# Reshaping a minibinder for a bacterial DUF3892 protein

The target is a bacterial DUF3892 domain-containing protein.

Target sequence: MAIRITCISKDNGYHENPNLAITHLGWINEETKESGKSTRLEIYFWIKNKNGYAYVTDVYGNRVKVITAETAHGTQYLKTEADNTVRNNLLSLPECK

Starting minibinder: LNYRRIRRIFRRYMRRIVKKLFGIKDEEHLSDQLEQLFMVFEAMLRGNEELVRKMLSKLSKKQQRELIRHMREFKRIVEAEEAAQ

Predicted complex (target, then binder):
């Protein structure tokens, strides 16, 4: 089962790693047309523990896989898989309404 | 209840508890931990006890028990404030 991440919600805090500003992510299952909004940890554990597949569509229309990561302190977050782009595909998404 | 307000009071309520329980001295680390625990609290508010357990599963049993106890207490305080309005 796959979801496309469509929007993000951010806190107003300063983060050395800007991906940590993301608190919630909006998504759609393009197969079923179900949609929702989940915390970053809900998506994290869905990917890690349930083999969930999440992606964003970049500005060129390509799918970029969303993966789990941890900081040195064990803070669990999401990022896009590295593909030599300088753009952060999650942080470029619109704010959830 | 307002998300930003509840997040702010949750972080204030849990700050000393979390700092002591994890032995955290670094403010950035504490802030990140409080944010993660607020996401656990959001799962608790939705009644998703399975997800709460999974989110806390890497922690020691003592840490899990103390965090759950304090989050439930905070939930009662928020609910009592809600009922009074």

Every structure and outcome described here is a computational prediction, and none comes from a measurement.

## Along helix 2

The first mutant combines H29Q and R46V in the binder's helix 2, and it scores level with the starting design. Glutamine rests against target H73 as histidine does, while valine gives up the salt bridge from R46 to target E42. That charge pair appears dispensable here. With nothing gained, the starting design remains the current lead.

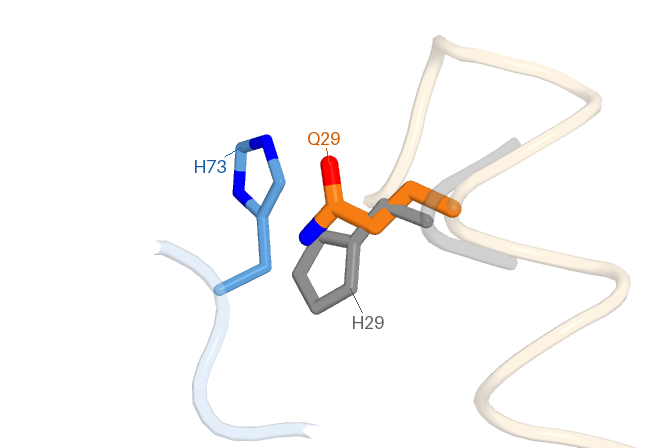
H29Q beside target H73, with the old side chain in gray, the new one in orange and the target in blue. These views use one predicted model apiece and draw its polar contacts as dashes; the text goes by what most predictions agree on, which may be fewer bonds.

H29E with Q36D brings a large predicted loss. In the current lead, H29 lies against target H73, while Q36 touches target L41 and hydrogen-bonds to the backbone of target Q76. The mutant cannot be placed reliably on the target. Aspartate's shorter reach may matter, but either new acid could be responsible.

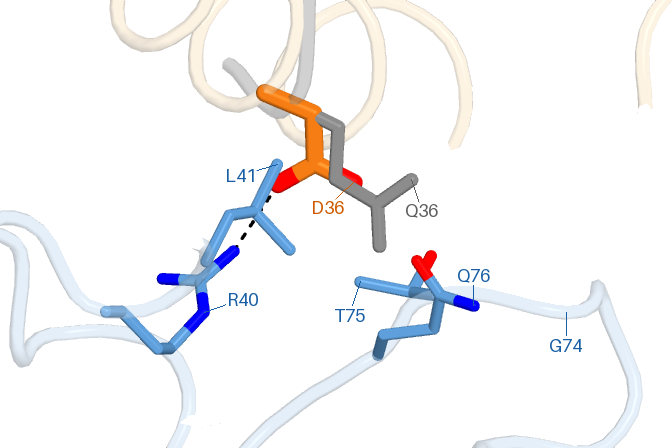
Q36D among target R40, L41, T75 and Q76.

M39I, on its own, scores far below the current lead. The binder's methionine spreads across target T23, T39, R40 and L41, whereas the isoleucine mutant has no dependable binding position. A stiffer, branched side chain may fit this patch less easily in the starting design, though there are no new contacts to confirm it.

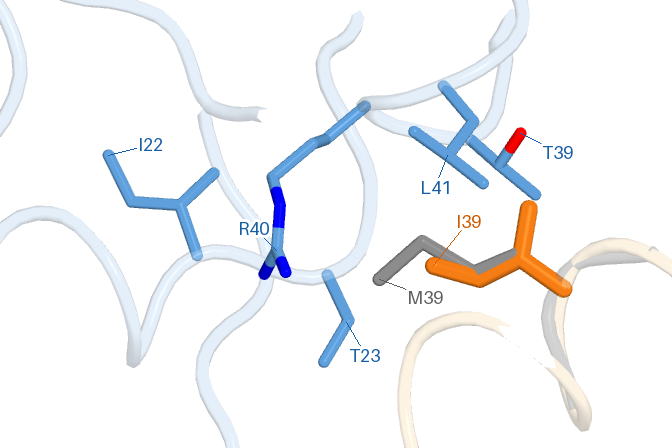
M39I overlaid on the earlier design's pose, near target T23, T39, R40 and L41.

M39E makes a much poorer predicted binder, again with an uncertain placement. Glutamate is close to methionine in length but ends in a charge. Pressing that charge against target L41 and its neighbors would strip away its water, a plausible cost even with target R40 nearby.

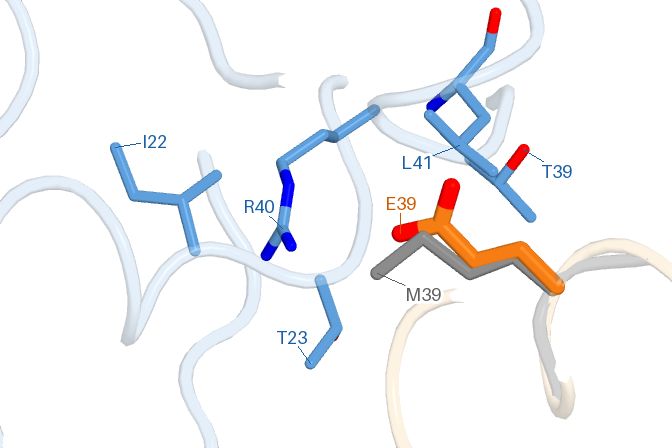
M39E overlaid on the earlier design's pose, facing target T23, T39, R40 and L41.

With D32Y and E42T, the binder is predicted to bind far more weakly. Its original D32 sits against target T75, and its E42 hydrogen-bonds to target H24 while touching T39. No clear complex emerges for the mutant. Tyrosine might crowd its site and threonine might fall short of the histidine, but the effects cannot be separated.

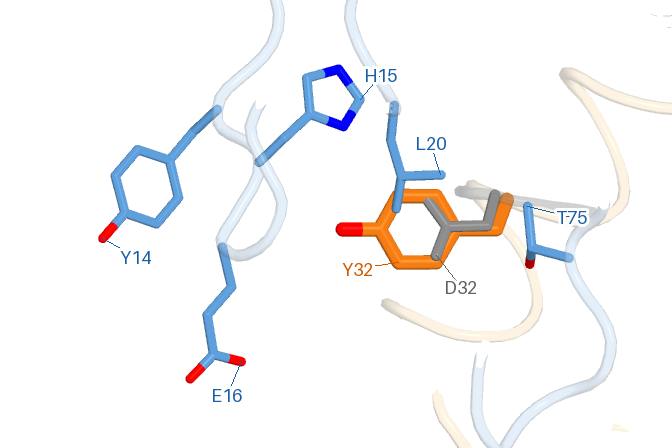
D32Y near target H15, E16, L20 and T75.

Q36D alone is a large predicted loss, so this replacement needs no help from H29E to unsettle the complex. Glutamine's amide can donate a hydrogen bond, and here it reaches the backbone of target Q76 while lying against L41. Aspartate is a carbon shorter and normally only accepts hydrogen bonds, which probably explains why no reliable fit appears.

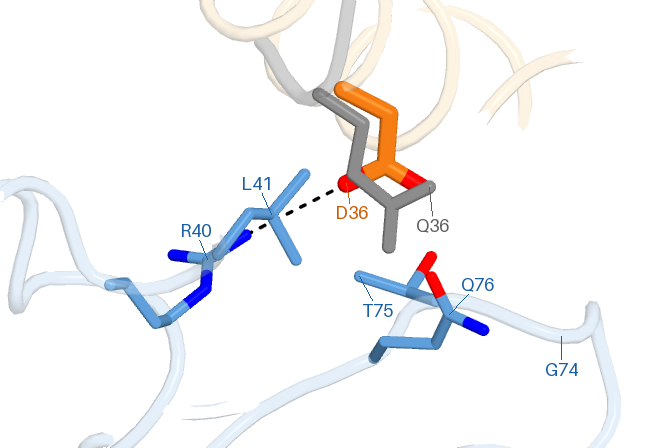
Q36D with target L41 and the stretch from G74 to Q76.

## Helix 3 and the start of helix 2

A mutant carrying E28P, S31N, M39I and K54E scores above the current lead. In helix 3, binder K54 sits near the similarly charged target K50, whereas E54 lies against target F45 and hydrogen-bonds to N49. In helix 2, P28 drops a faint contact with target E16, N31 grazes target Y14 and H15, and I39 keeps target T39, R40 and L41 but not T23. Binder D32 also gains a hydrogen bond to target H15, while binder E42 and M55 lose some packing.

Relief of charge repulsion is an attractive explanation, though no single replacement can claim the credit. M39I, so costly alone, is evidently tolerated in this company. All four replacements carry forward.

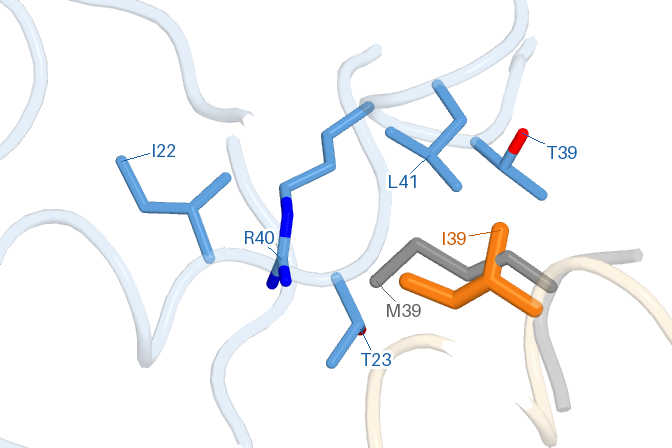
M39I beside target T23, T39, R40 and L41.

H29Y leaves predicted binding about where it is. The larger ring keeps the contact with target H73 and extends to E16. Nearby, binder D32 settles against target H15 and L20, and binder Q33 hydrogen-bonds to target T75. These added contacts bring no clear benefit, and H29 stays.

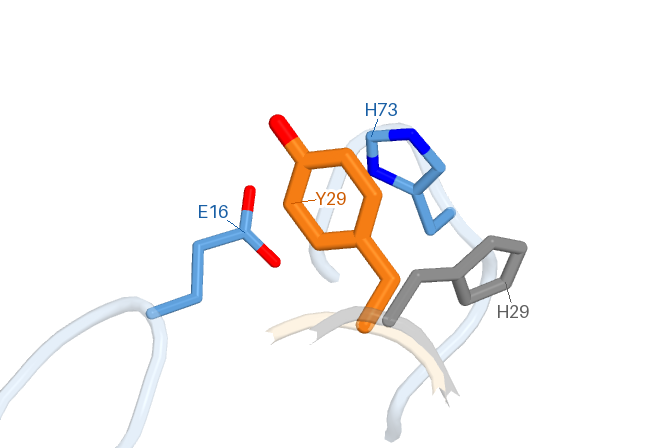
H29Y next to target E16 and H73.

Pairing D32L with R46P gives a far poorer predicted binder, with no trustworthy placement. Leucine cannot reproduce the hydrogen bond from D32 to target H15, and proline cannot replace the salt bridge from R46 to target E42. That bridge seems expendable in the earlier R46V mutant, so suspicion falls on the loss of D32 or on proline distorting helix 2.

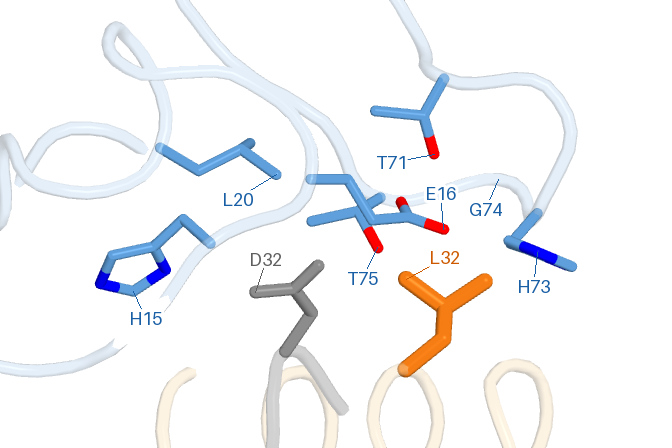
D32L overlaid on the earlier design's pose, among target H15, E16, L20 and T75.

The combination of R7E, R46E, L51P and E54K scores far below the current lead. Binder R7, in helix 1, and R46 form salt bridges with target D11 and E42 respectively, so reversing their charges would set acid against acid. Proline may bend helix 3 where L51 meets target E42, and lysine replaces the glutamate that engages target F45 and N49. The modelled complex is too uncertain to show which matters most.

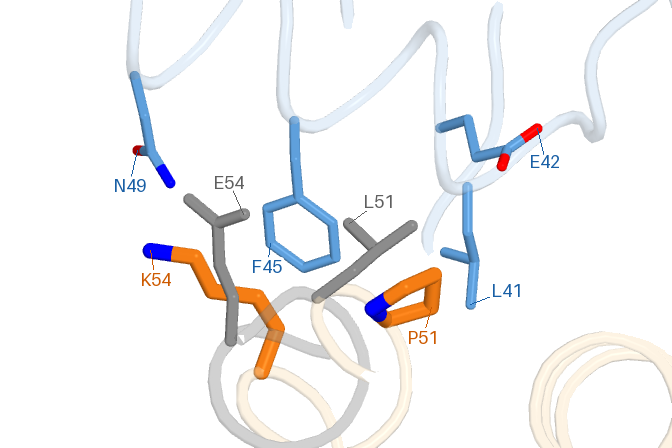
E54K and L51P opposite target L41, E42, F45 and N49.

D32N is predicted to bind more weakly. Binder D32 lies close to the acidic target E16, so removing its charge might look helpful, but it also hydrogen-bonds to target H15. The carboxylate may be a better partner for that histidine than an amide is, although the mutant's uncertain position leaves this unconfirmed.

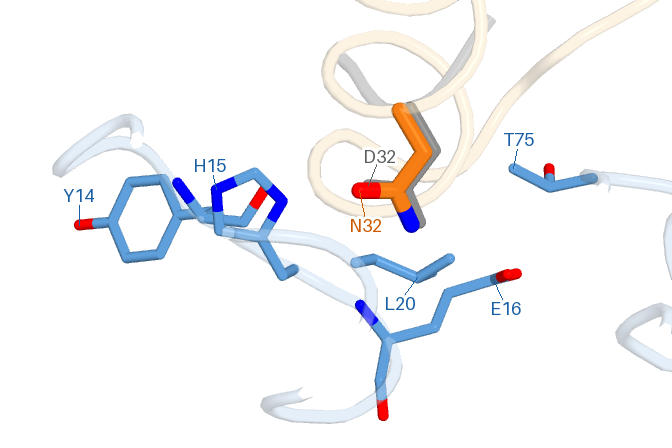
D32N beside target H15, E16 and L20.

Together, N31G and E81L yield a predicted gain. Glycine gives up asparagine's light touch on target Y14 and H15, and position 81, in helix 4, has no lasting target contact before or after. The additions come elsewhere: binder H29 meets target E16 and hydrogen-bonds to H73, and binder D32 rests on target L20. Removing a side chain may let helix 2 settle closer, but neither replacement is tested alone. Both join the current lead.

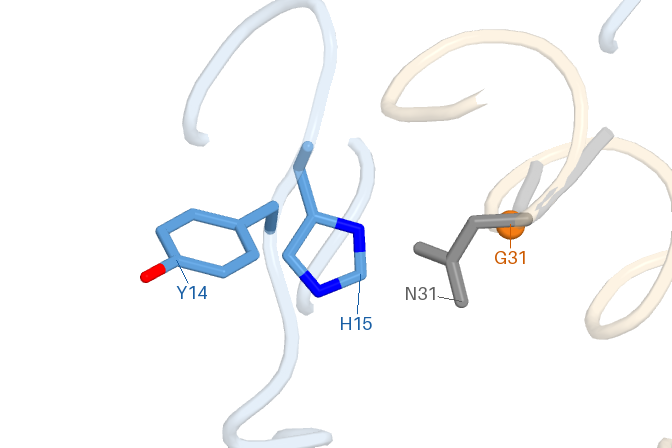
N31G near target Y14 and H15.

P28R, Q33F, E54K and M55F together produce a large predicted loss. R28 trades proline's contact with target Y14 for a salt bridge to E16. However, F33 loses glutamine's hydrogen bonds to target T75 and the H73 backbone, and K54 keeps target F45 but loses the bond to N49. F55 only brushes target F45 and Q76, where methionine sits against L41 and F45. The new charge pairs, including one between binder E50 and target K50, apparently cannot compensate.

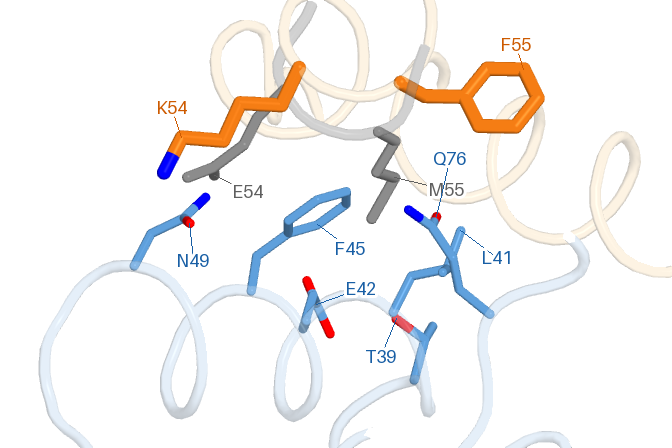
M55F and E54K near target L41, F45, N49 and Q76.

## The middle of helix 2 and its neighbors

With E35Q alone, the binder is predicted to bind much more tightly. The old glutamate touches target T23 but holds its negative charge close to target D11. Glutamine keeps the T23 contact, lies against D11, and hydrogen-bonds to target D11, R40 and the backbone of L20. Its amide has nearly the same shape as the acid yet can both donate and accept, which likely turns a repulsive spot into an anchor. Q35 becomes part of the current lead.

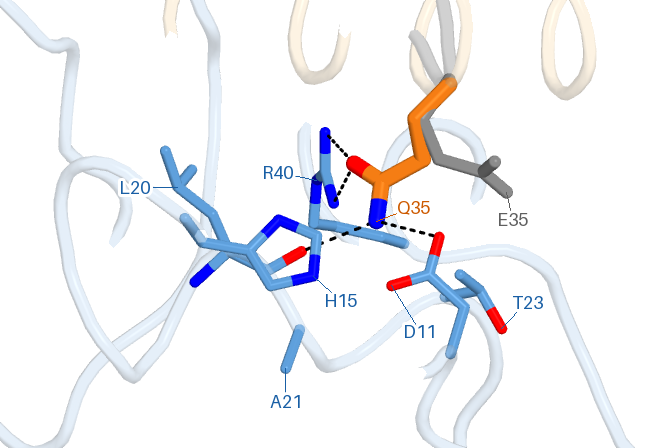
E35Q among target D11, L20, T23 and R40.

The binder replacement E42S scores below the current lead. Glutamate hydrogen-bonds to H24 on a target strand, while serine makes no consistent contact. Serine is polar too, but it is probably too short to span the gap.

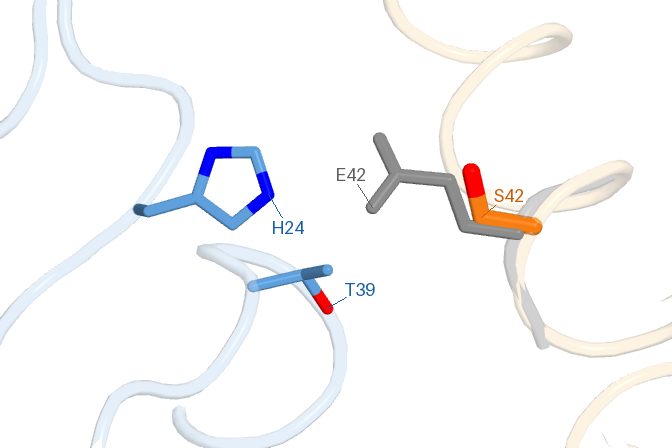
Binder E42S facing target H24 and T39.

H29Q, I39H, E42H and M55G add up to a poorer predicted binder. Q29 still touches target H73 but loses the hydrogen bonds to it and to E16. H39 meets target T23 and L41 while leaving T39 and R40, H42 gives up the bond to target H24, and G55 retains almost none of methionine's packing on target L41 and F45. Binder L51 picks up those two hydrophobic residues, which may soften a loss that has several possible sources.

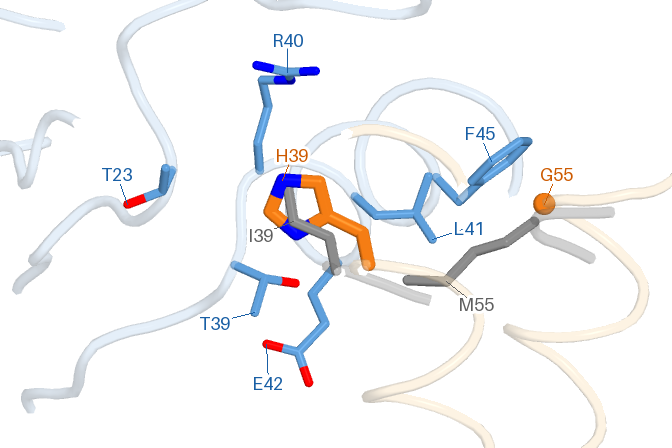
I39H and M55G near target T23, T39, L41 and F45.

Q35D comes out as a predicted loss. Glutamine's hydrogen bonds to target D11, R40 and the L20 backbone disappear, and a negative charge again sits beside D11. Both acids tried at this position fare worse than glutamine, which supports repulsion as part of the cause.

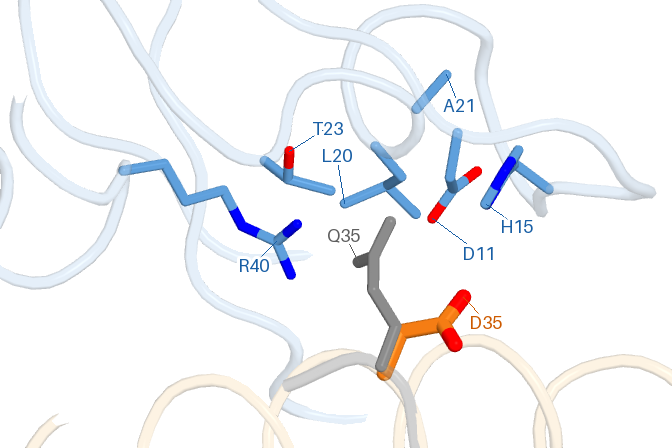
Q35D beside target D11, L20, T23 and R40.

A mutant with P28Q and Q36D scores far below the current lead. Binder P28 rests on target Y14, and Q36 lies against target L41 and T75 while bonding to the Q76 backbone. The mutant has no well-defined position on the target. Given its earlier effect alone, Q36D is the likelier cause, even with Q35 next door.

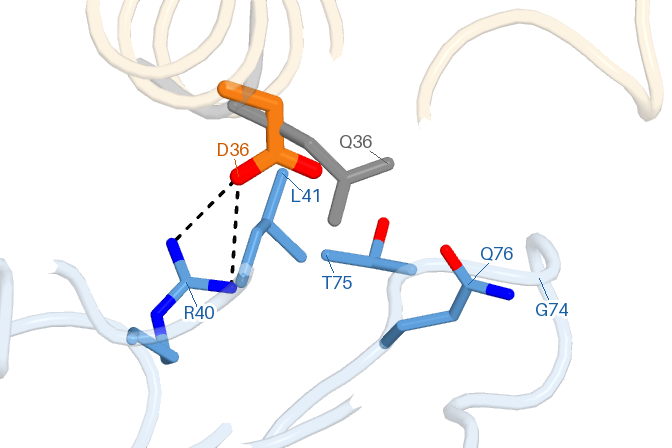
Q36D next to target L41, T75 and Q76.

Combining Q35N with E54Y gives a design predicted to bind more weakly. N35 still hydrogen-bonds to target D11 but misses R40 and the L20 backbone, as might be expected of a shorter amide. Y54 lies across target Y44, F45 and N49 without glutamate's hydrogen bond, and binder M55 loses target F45 as nearby packing shifts. Either replacement could account for the result, and neither is kept.

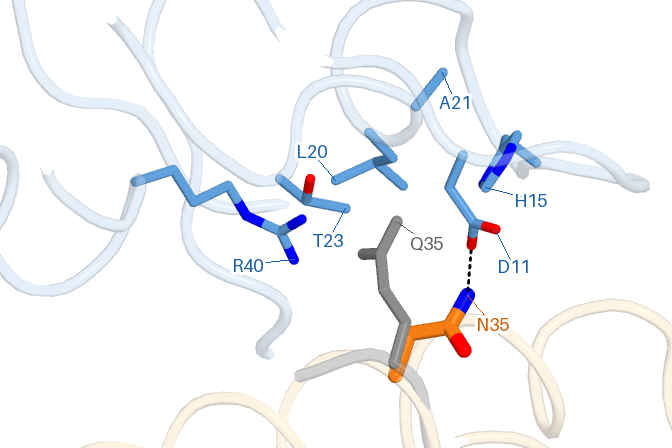
Q35N among target D11, L20, T23 and R40.

## The whole interface

The best design overall carries E28P, S31G (by way of N31), E35Q, M39I, K54E and E81L. It scores far above the starting design, and its interface is predicted with confidence.

Final sequence: LNYRRIRRIFRRYMRRIVKKLFGIKDEPHLGDQLQQLFIVFEAMLRGNEELVREMLSKLSKKQQRELIRHMREFKRIVEALEAAQ

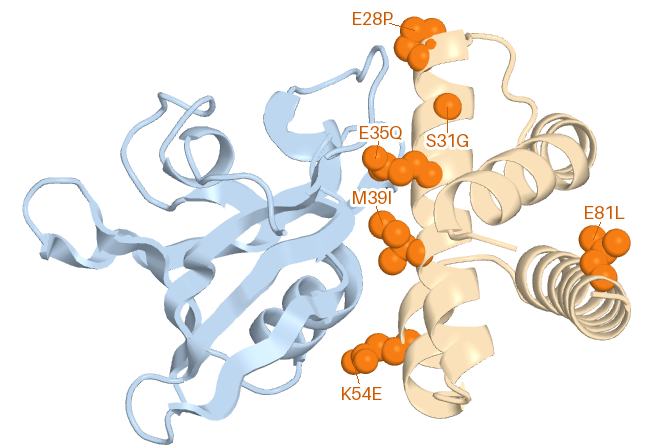
The final complex, with the target in pale blue, the binder in pale orange and the side chains that differ from the start as orange spheres.

The predictions favor a binder whose helix 2 presents polar side chains of well-matched length and charge. The clearest preferences are glutamine at 35, linking target D11, R40 and the L20 backbone, and glutamine at 36, reaching the target's Q76 backbone. Single replacements also support aspartate at 32 for target H15 and glutamate at 42 for target H24. Position 29 is more forgiving, with glutamine and tyrosine each tolerated in an earlier design.

Around target L41 and F45, the favored designs supply hydrophobic side chains at binder positions 39 and 55, although isoleucine at 39 depends on the surrounding sequence. They also use Q33 to bond with target T75 and E54 to bond with target N49. The evidence for positions 33, 54 and 55 comes only from combined replacements.

The predictions argue against acids at binder positions 35, 36 and 39, and against shortening the side chains that reach for hydrogen bonds. Less directly, they discourage bulky residues at 32, lysine at 54 and proline at 46 or 51.